The starting design is a nanobody of 126 residues, directed at the bacterial protein XisI.

Target sequence: MDKLLKYKTLVKEVLASYARQGAVEPDSKEHLETQLLFDDTNLHYQVLRIGWQGIQNTFSVIFHIDIKDGKIWVQRNISDYDIIGDLEAKGIPKEDIVLAFYSPKMRPYTGYAEA

Starting design: QVQLQESGGGLVMTGGSLRLSCAVSGRISSILVIAWFRQAPGKEREFVSGMYVAVGVTYSADSVKDRFTISRDKTKNTVYLQMNSLKPEDTAVYYCAALPVYRSASSTGPEGYQYWGQGTQVTVSS

A model of the two together, with the target as the first chain:
């Protein structure tokens, strides 16, 4: 399998799996939905939480992942889900994962790719 | 996915020493920092000392950096806090905590630390 096709497939698979676990009960007073925004042309992949919890508006990007230069750039994860560990479990090596939510000066401390 | 258990707390005289242990198990590869925090009665948890697990680099709060040393035994997956020249103001419950690598957070603030031990009491008497 082509490396880019493999990485696109695995990233979407992991993000979609997360989104399925977050479904809101149909009779709930919460009006939240989880959206998957997958751009296979420009290689941007997001999970969003959008809506209302009572009077509180929510618009949050939970995950943002880019694929560039043959690597997976994790730009955002505000959840407690170990998306990185799951990507590695699917066979993506640490040298192909950039924790982009750390500054370039901090990335050498992570054990993952710097760029 | 990570479990932490502290031990080694107790009563010690001013000027004395203690070594705390934190046994770490589970998916350790998903951890950026293992750190010690402490909480005195009526106060919030405060950062004490931490270690970036992948590279072994350590850092400590200014108030303890000359007296406390964090170290790790990779063979036992155990992180230690060596506390020397103890003062009554060091009296607190000490917590071992782990900051996951997979989400961004401050390494000195407690809010990003997803995994916590139960705590061990350290009491420094005059």

Residues are numbered sequentially along each chain, not by an antibody scheme. Every complex here is a computed model, and every binding outcome is a prediction rather than a measurement.

All three binder loops reach the target. In CDR1, Arg27 forms salt bridges with target Asp82 and Asp86, while Leu32 rests against target Tyr102 and Thr110. In CDR2, Tyr52, Val55 and Val57 gather around target Tyr109. CDR3 makes backbone hydrogen bonds to target Asn77 and Tyr102, and lays its own Tyr102 against target Tyr81, Asp82 and Ile84. Each round edits the binder and is judged against the incumbent, the best design so far.

## Round 1: position 57

The edit is Val57 to Thr in CDR2, where the valine leans on target Tyr109. The takeaway is that predicted binding improves, and the variant becomes the incumbent.

Thr57 keeps the same contact. Threonine preserves valine's branched shape while adding a hydroxyl, which may suit a partly exposed position, but the contacts do not explain the gain.

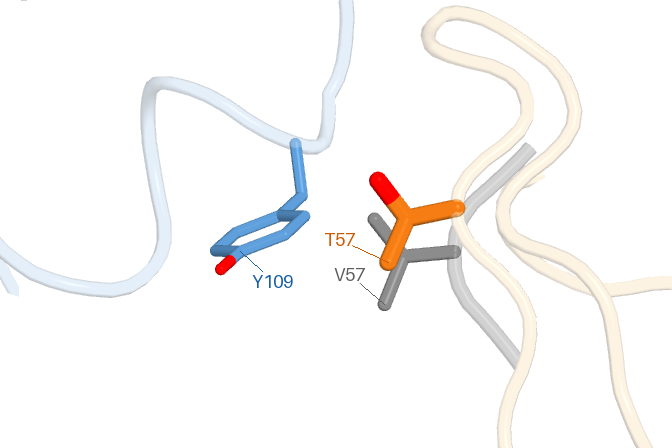
Val57 to Thr beside target Tyr109, with the old side chain gray, the new one orange and target residues blue. Each close-up shows one of several predicted models, with close polar atoms joined by dashes; the description keeps to bonds found in a majority of the models.

## Round 2: positions 101 and 102

Val101 goes to Leu and Tyr102 to Gln. The valine touches target Thr110 and Tyr112 and has a backbone hydrogen bond to target Tyr102. The binder's tyrosine spans target Asp80, Tyr81, Asp82 and Ile84, with a backbone bond to Asn77. This is probably a far worse binder, according to the prediction.

The model finds no reliable placement for it. Losing the broad aromatic ring is a plausible cause, though the edits cannot be separated.

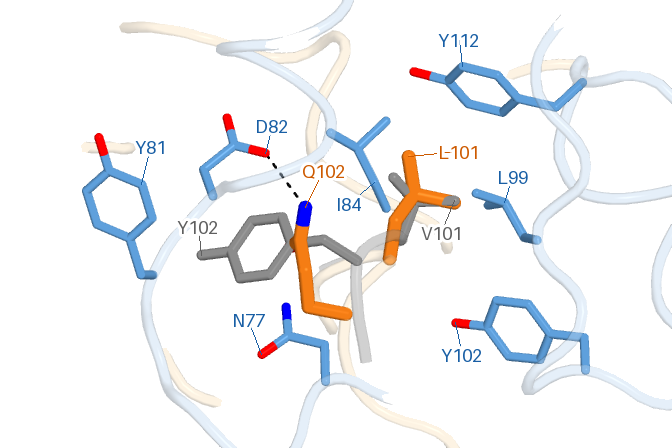
Tyr102 to Gln and Val101 to Leu, with target Tyr81, Asp82, Ile84 and Tyr112.

## Round 3: positions 27, 29, 54 and 102

The edits are Arg27 to Gln, Ser29 to Glu, Ala54 to Gln and Tyr102 to Glu. In the incumbent, Arg27 pairs with target Asp82 and Glu88, Ser29 grazes Lys94 and Tyr112, Ala54 brushes Tyr109 through Gly111, and Tyr102 covers the Asp80 to Ile84 patch. Against the incumbent, the variant is predicted to bind far more weakly.

Its position on the target is uncertain. Removing a positive charge and adding two negative ones probably suits this acidic surface poorly.

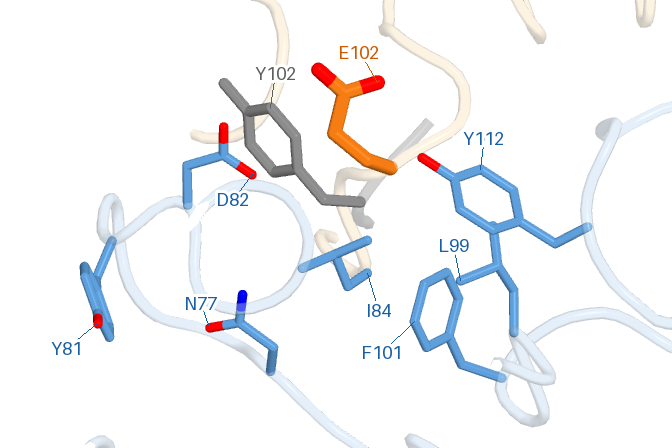
Tyr102 to Glu, with target Asn77, Tyr81, Asp82 and Ile84.

## Round 4: positions 29 and 102

Ser29, with its glancing contacts to target Lys94 and Tyr112, goes to Lys, and Tyr102, on the Asp80 to Ile84 patch, goes to Arg. This binder is expected to fall far short of the incumbent.

No dependable complex emerges. Positive charge near the target's aspartates apparently cannot stand in for the ring, although Lys29 may also contribute.

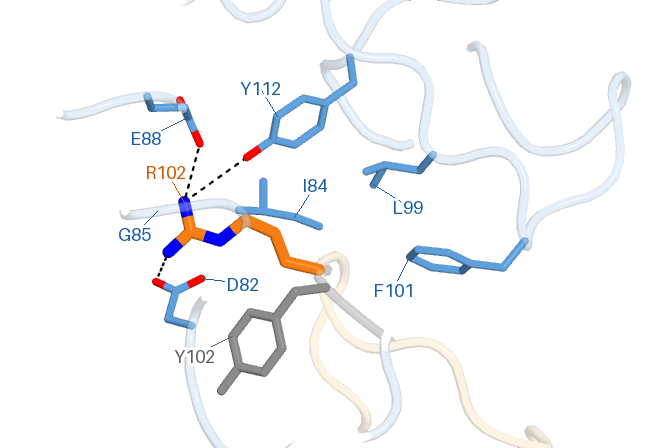
Tyr102 to Arg, with target Asp82, Ile84 and Glu88.

## Round 5: positions 32 and 101

Leu32 and Val101 both go to Phe. Both contact target Tyr102 and Thr110, and the valine also meets Tyr112. Introducing the pair sharply decreases predicted affinity.

The model cannot settle on a binding mode. Two added rings facing the same target residues may crowd each other, or one alone may be too large.

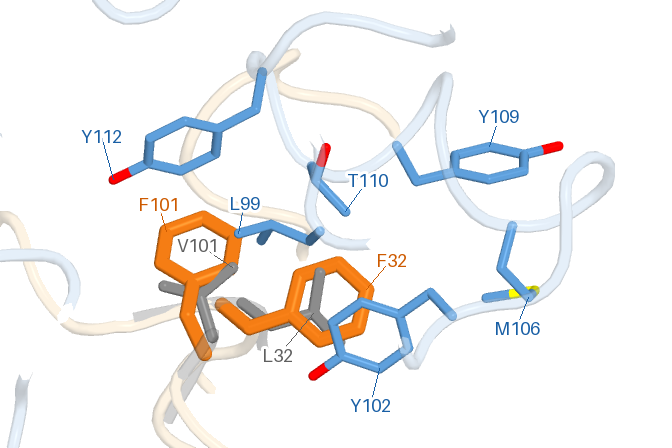
Val101 to Phe and Leu32 to Phe, with target Tyr102, Thr110 and Tyr112.

## Round 6: positions 52 and 104

Tyr52, which lies against target Met106 and Tyr109, goes to Gly, and Ser104, beside target Tyr102, goes to Thr. Here, predicted binding deteriorates greatly.

The variant has no trustworthy docked arrangement. Glycine removes the whole ring from a hydrophobic contact and loosens the backbone, making it the likelier cause, though this is not isolated.

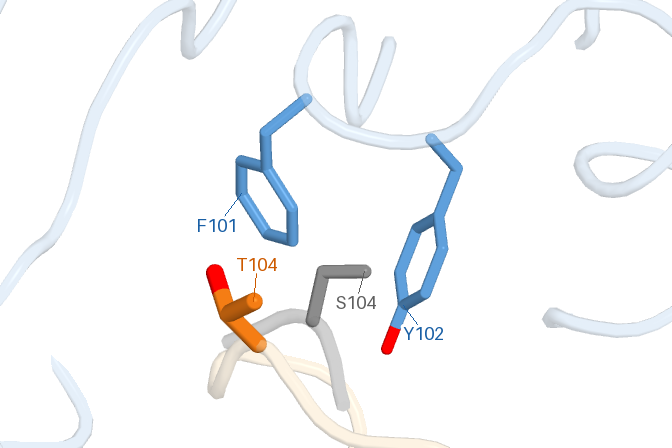
Ser104 to Thr, with the variant laid onto the earlier design's pose beside target Phe101 and Tyr102.

## Round 7: positions 32 and 103

Leu32 goes to Phe and Arg103 to Asn. The leucine touches target Tyr102 and Thr110, and the arginine has a backbone hydrogen bond to target Tyr102. The prediction points to a better binder, and both edits are carried forward.

Phe32 keeps the leucine's contacts and adds target Tyr109. Asn103 trades the old bond for contact with target Asn77 and a hydrogen bond to the Ser79 backbone, while binder Ser104 now meets target Phe101. Either edit could supply the gain. Since Phe32 fits here, round 5 more likely reflects Phe101 in the binder, alone or in combination.

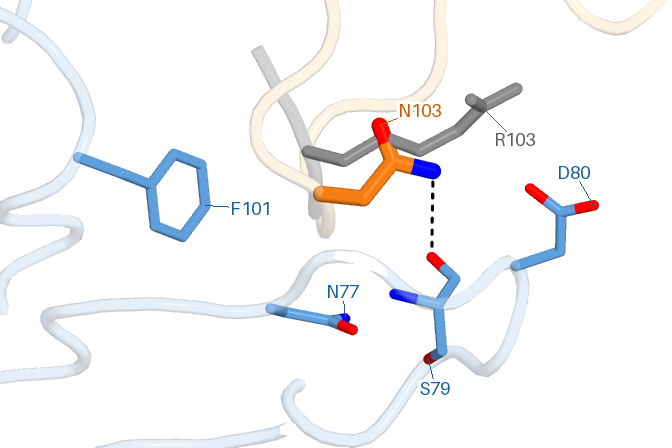
Arg103 to Asn, with target Asn77, Ser79, Asp80 and Phe101.

## Round 8: positions 27 and 102

Arg27 goes to Leu and Tyr102 to Gln. The arginine forms a salt bridge with target Asp82, and the tyrosine rests on Tyr81, Asp82 and Ile84. Next to the incumbent, the variant binds far more weakly in the prediction.

It cannot be placed with confidence, perhaps because two contacts around target Asp82 are disturbed at once.

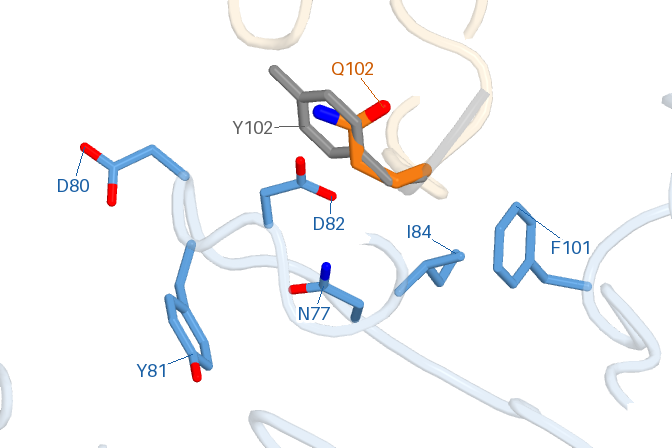
Tyr102 to Gln, with target Asp80, Tyr81, Asp82 and Ile84.

## Round 9: positions 34, 103, 104 and 114

The edits are Ile34 to Val, Asn103 back to Arg, Ser104 to Pro and Gln114 to Leu. Ile34 has no lasting target contact. Asn103 engages target Asn77 and Ser79, Ser104 hydrogen bonds to Asn77 and touches Phe101, and Gln114 skims Asp80. This binder is predicted to outbind the incumbent and replaces it, with all four edits.

Arg103 now forms a salt bridge with target Asp80, touches Asn77 and regains its backbone bond to target Tyr102. Pro104 gives up the serine's hydrogen bonds but stays against target Phe101, Leu114 settles on Asp80, and Val34 remains out of contact. Binder Ala105 gains a backbone bond to target Tyr102 as Val101 loses one. Proline may hold the loop in a shape that presents the arginine well, but the credit belongs to the set.

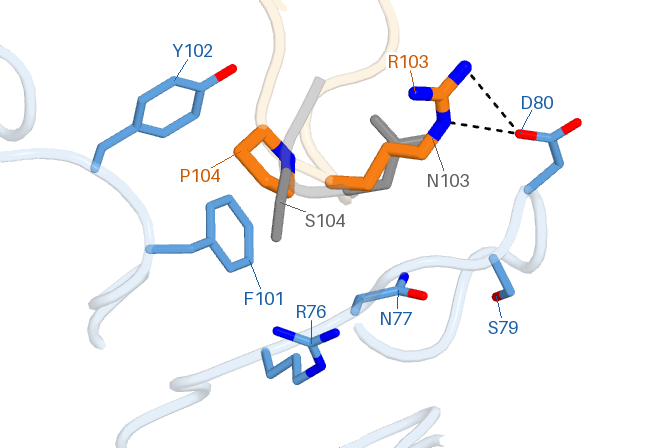
Asn103 to Arg and Ser104 to Pro, with target Asn77, Asp80, Phe101 and Tyr102.

## Round 10: position 102

The only edit is Tyr102 to Met, at the ring covering target Asp80, Tyr81, Asp82 and Ile84. Introducing it greatly lowers predicted affinity.

Met102 retains the backbone bond to target Asn77 and touches both aspartates, but loses Tyr81 and Ile84. Binder Ala105 also loses its bond to target Tyr102. This isolates the tyrosine's importance, and suggests that a flexible hydrophobic chain cannot cover what the flat ring does.

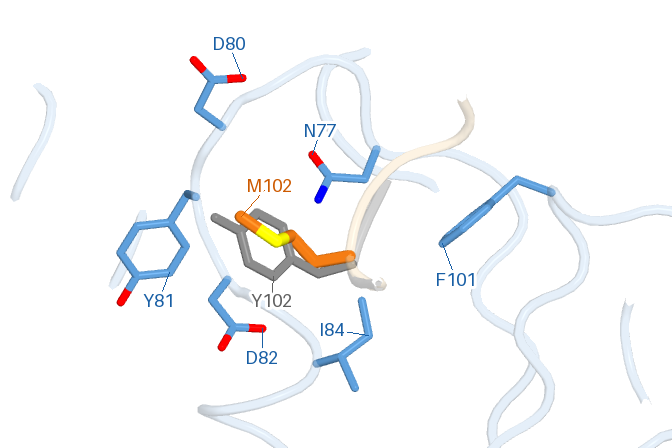
Tyr102 to Met, with target Asp80, Tyr81, Asp82 and Ile84.

## Round 11: positions 102, 104, 105 and 114

Tyr102 goes to His, Pro104 to Arg, Ala105 to Pro and Leu114 to Ile. The old residues meet, respectively, the target's Asp80 to Ile84 patch, Phe101, Tyr102 and Asp80. The upshot is a steep decline in predicted binding.

His102 bonds to the target Asp80 backbone and touches Tyr81 and Asp82, but loses Ile84 and the Asn77 bond. Arg104 only grazes target Phe101, and Ile114 loses contact. Pro105, lacking an amide hydrogen, touches target Tyr102 without the former bond. Small gains at binder Arg27 and Val101 apparently cannot offset these losses.

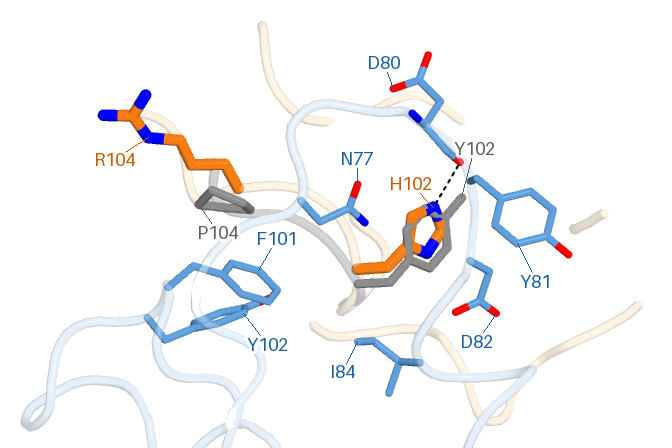
Tyr102 to His and Pro104 to Arg, with target Asp80, Tyr81, Asp82 and Phe101.

## Round 12: positions 105 and 106

Ala105, whose backbone bonds to target Tyr102, goes to Gly, and Ser106, with no persistent target contact, goes to Leu. The model indicates a probably worse binder.

Gly105 keeps the bond and Leu106 finds no partner, while binder Arg103 loses its contact with target Asn77. Added loop flexibility or an exposed leucine could be responsible, but the contacts say little.

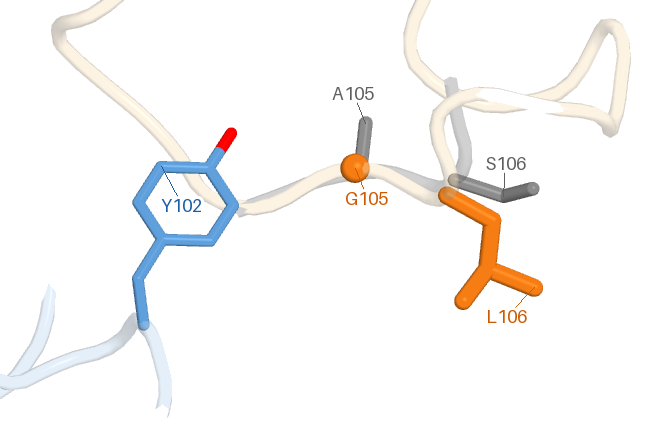
Ala105 to Gly and Ser106 to Leu, with target Tyr102.

## Round 13: positions 102 and 104

Tyr102, on the target's Asp80 to Ile84 patch, goes to Leu, and Pro104, against target Phe101, goes to Ala. Compared with the incumbent, the variant is expected to bind far less tightly.

Like methionine, Leu102 loses target Tyr81 and Ile84. Ala104 keeps its contact, and binder Arg103 picks up target Ile78 and Ser79. The missing ring is again the likely cause.

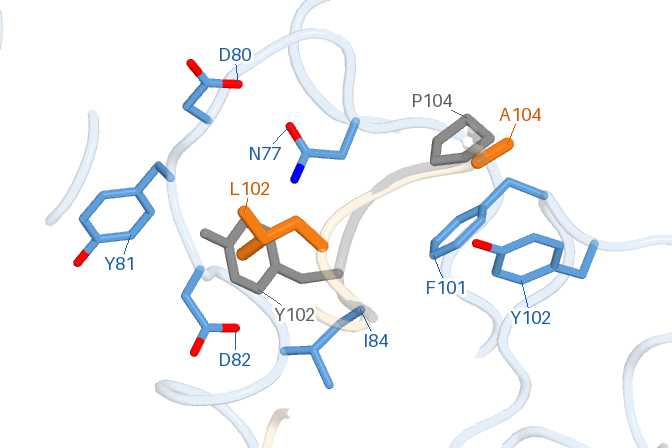
Tyr102 to Leu and Pro104 to Ala, with target Tyr81, Ile84 and Phe101.

## Round 14: positions 102 and 114

Tyr102 goes to Arg and Leu114 to Ser. Both old residues touch target Asp80, and the tyrosine extends over Tyr81, Asp82 and Ile84. This binder trails the incumbent by a wide predicted margin.

Arg102 keeps most contacts and adds a bond to the target Asp80 backbone, but misses Ile84, while Ser114 loses contact. Every replacement at 102 with a usable model loses target Ile84, suggesting that this reach matters.

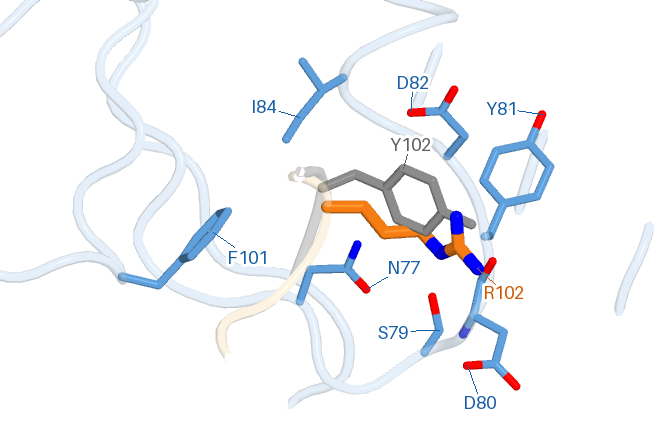
Tyr102 to Arg, with target Asp80, Tyr81, Asp82 and Ile84.

## Round 15: positions 104 and 114

Pro104, against target Phe101, goes to Phe, and Leu114, against target Asp80, goes to Ile. Introducing these leaves predicted affinity about unchanged, and the incumbent stays.

Phe104 touches both target Phe101 and Tyr102, whereas Ile114 only brushes Asp80. Both positions may be tolerant, or a gain and a loss may cancel.

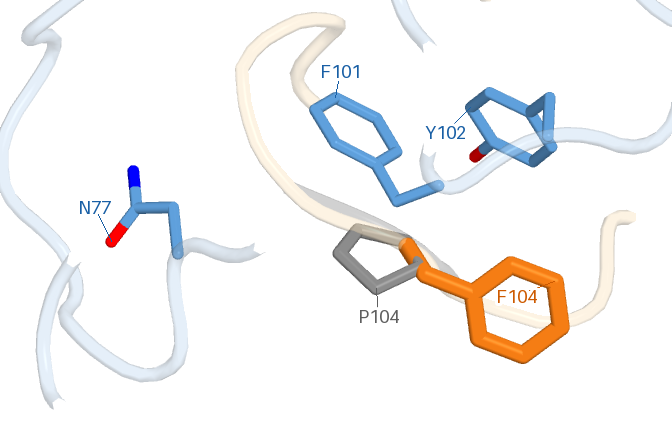
Pro104 to Phe, with target Asn77, Phe101 and Tyr102.

## Round 16: positions 52 and 103

Tyr52 goes to Trp and Arg103 to Asn. The tyrosine lies on target Met106 and Tyr109, and the arginine engages target Asn77, Asp80 and Tyr102. The result is much poorer predicted binding.

Trp52 keeps the same partners. Asn103 makes only a hydrogen bond to target Asp80, and the backbone bond to target Tyr102 shifts from binder Ala105 to Val101. Losing the salt bridge may matter, but Asn103 was part of the gain in round 7, so any cost probably depends on the surrounding loop. The bulkier tryptophan could also be responsible.

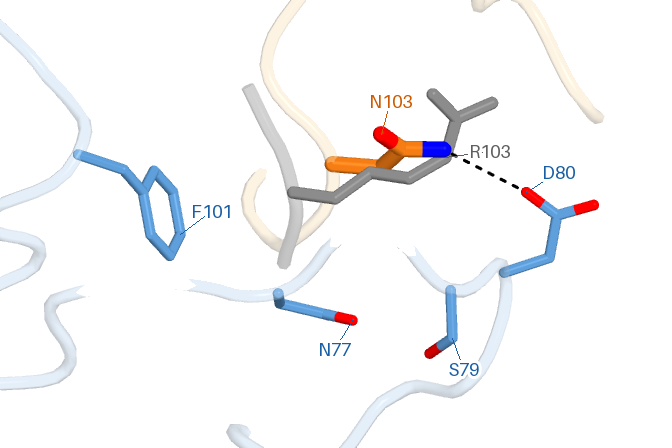
Arg103 to Asn, with target Asn77, Ser79, Asp80 and Phe101.

## The resulting design

The best design comes from round 9 and differs from the start by Phe32, Val34, Thr57, Pro104 and Leu114. It is predicted to bind far better than the start, with a confidently modelled interface.

Final design: QVQLQESGGGLVMTGGSLRLSCAVSGRISSIFVVAWFRQAPGKEREFVSGMYVAVGTTYSADSVKDRFTISRDKTKNTVYLQMNSLKPEDTAVYYCAALPVYRPASSTGPEGYLYWGQGTQVTVSS

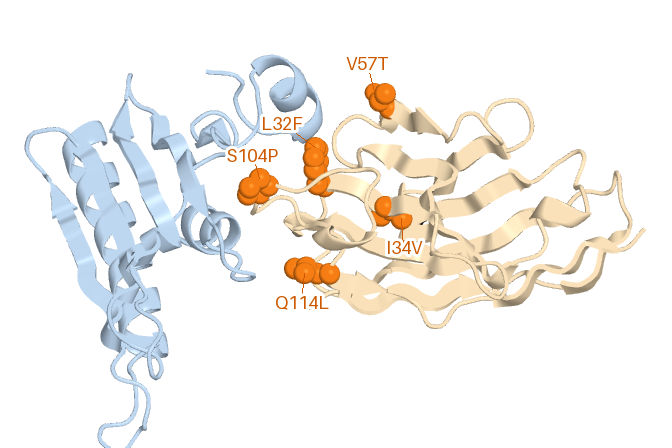
The whole final complex, with the target pale blue, the binder pale orange and side chains that differ from the start as orange spheres.

Above all, the predictions favor tyrosine at binder position 102, reaching across target Asp80, Tyr81 and Asp82 to Ile84. Around it, they favor arginines at 27 and 103 paired with target Asp82 and Asp80, although neither is tested alone. On the target's Tyr102, Met106, Tyr109 and Thr110 surface, the preferred design uses aromatic Phe32 and Tyr52, with compact Val55 and Thr57 beside them.

Within CDR3, the predictions favor a small valine at 101, proline or phenylalanine at 104 against target Phe101, and a loop that keeps its backbone bonds to target Asn77 and Tyr102. They argue most clearly against replacing the binder's Tyr102 with an aliphatic, polar or charged residue, or with histidine. More tentatively, since these edits come in combinations, they argue against enlarging Val101, resizing Tyr52, putting glycine or proline at 105, and adding negative charge near the target's acidic loop.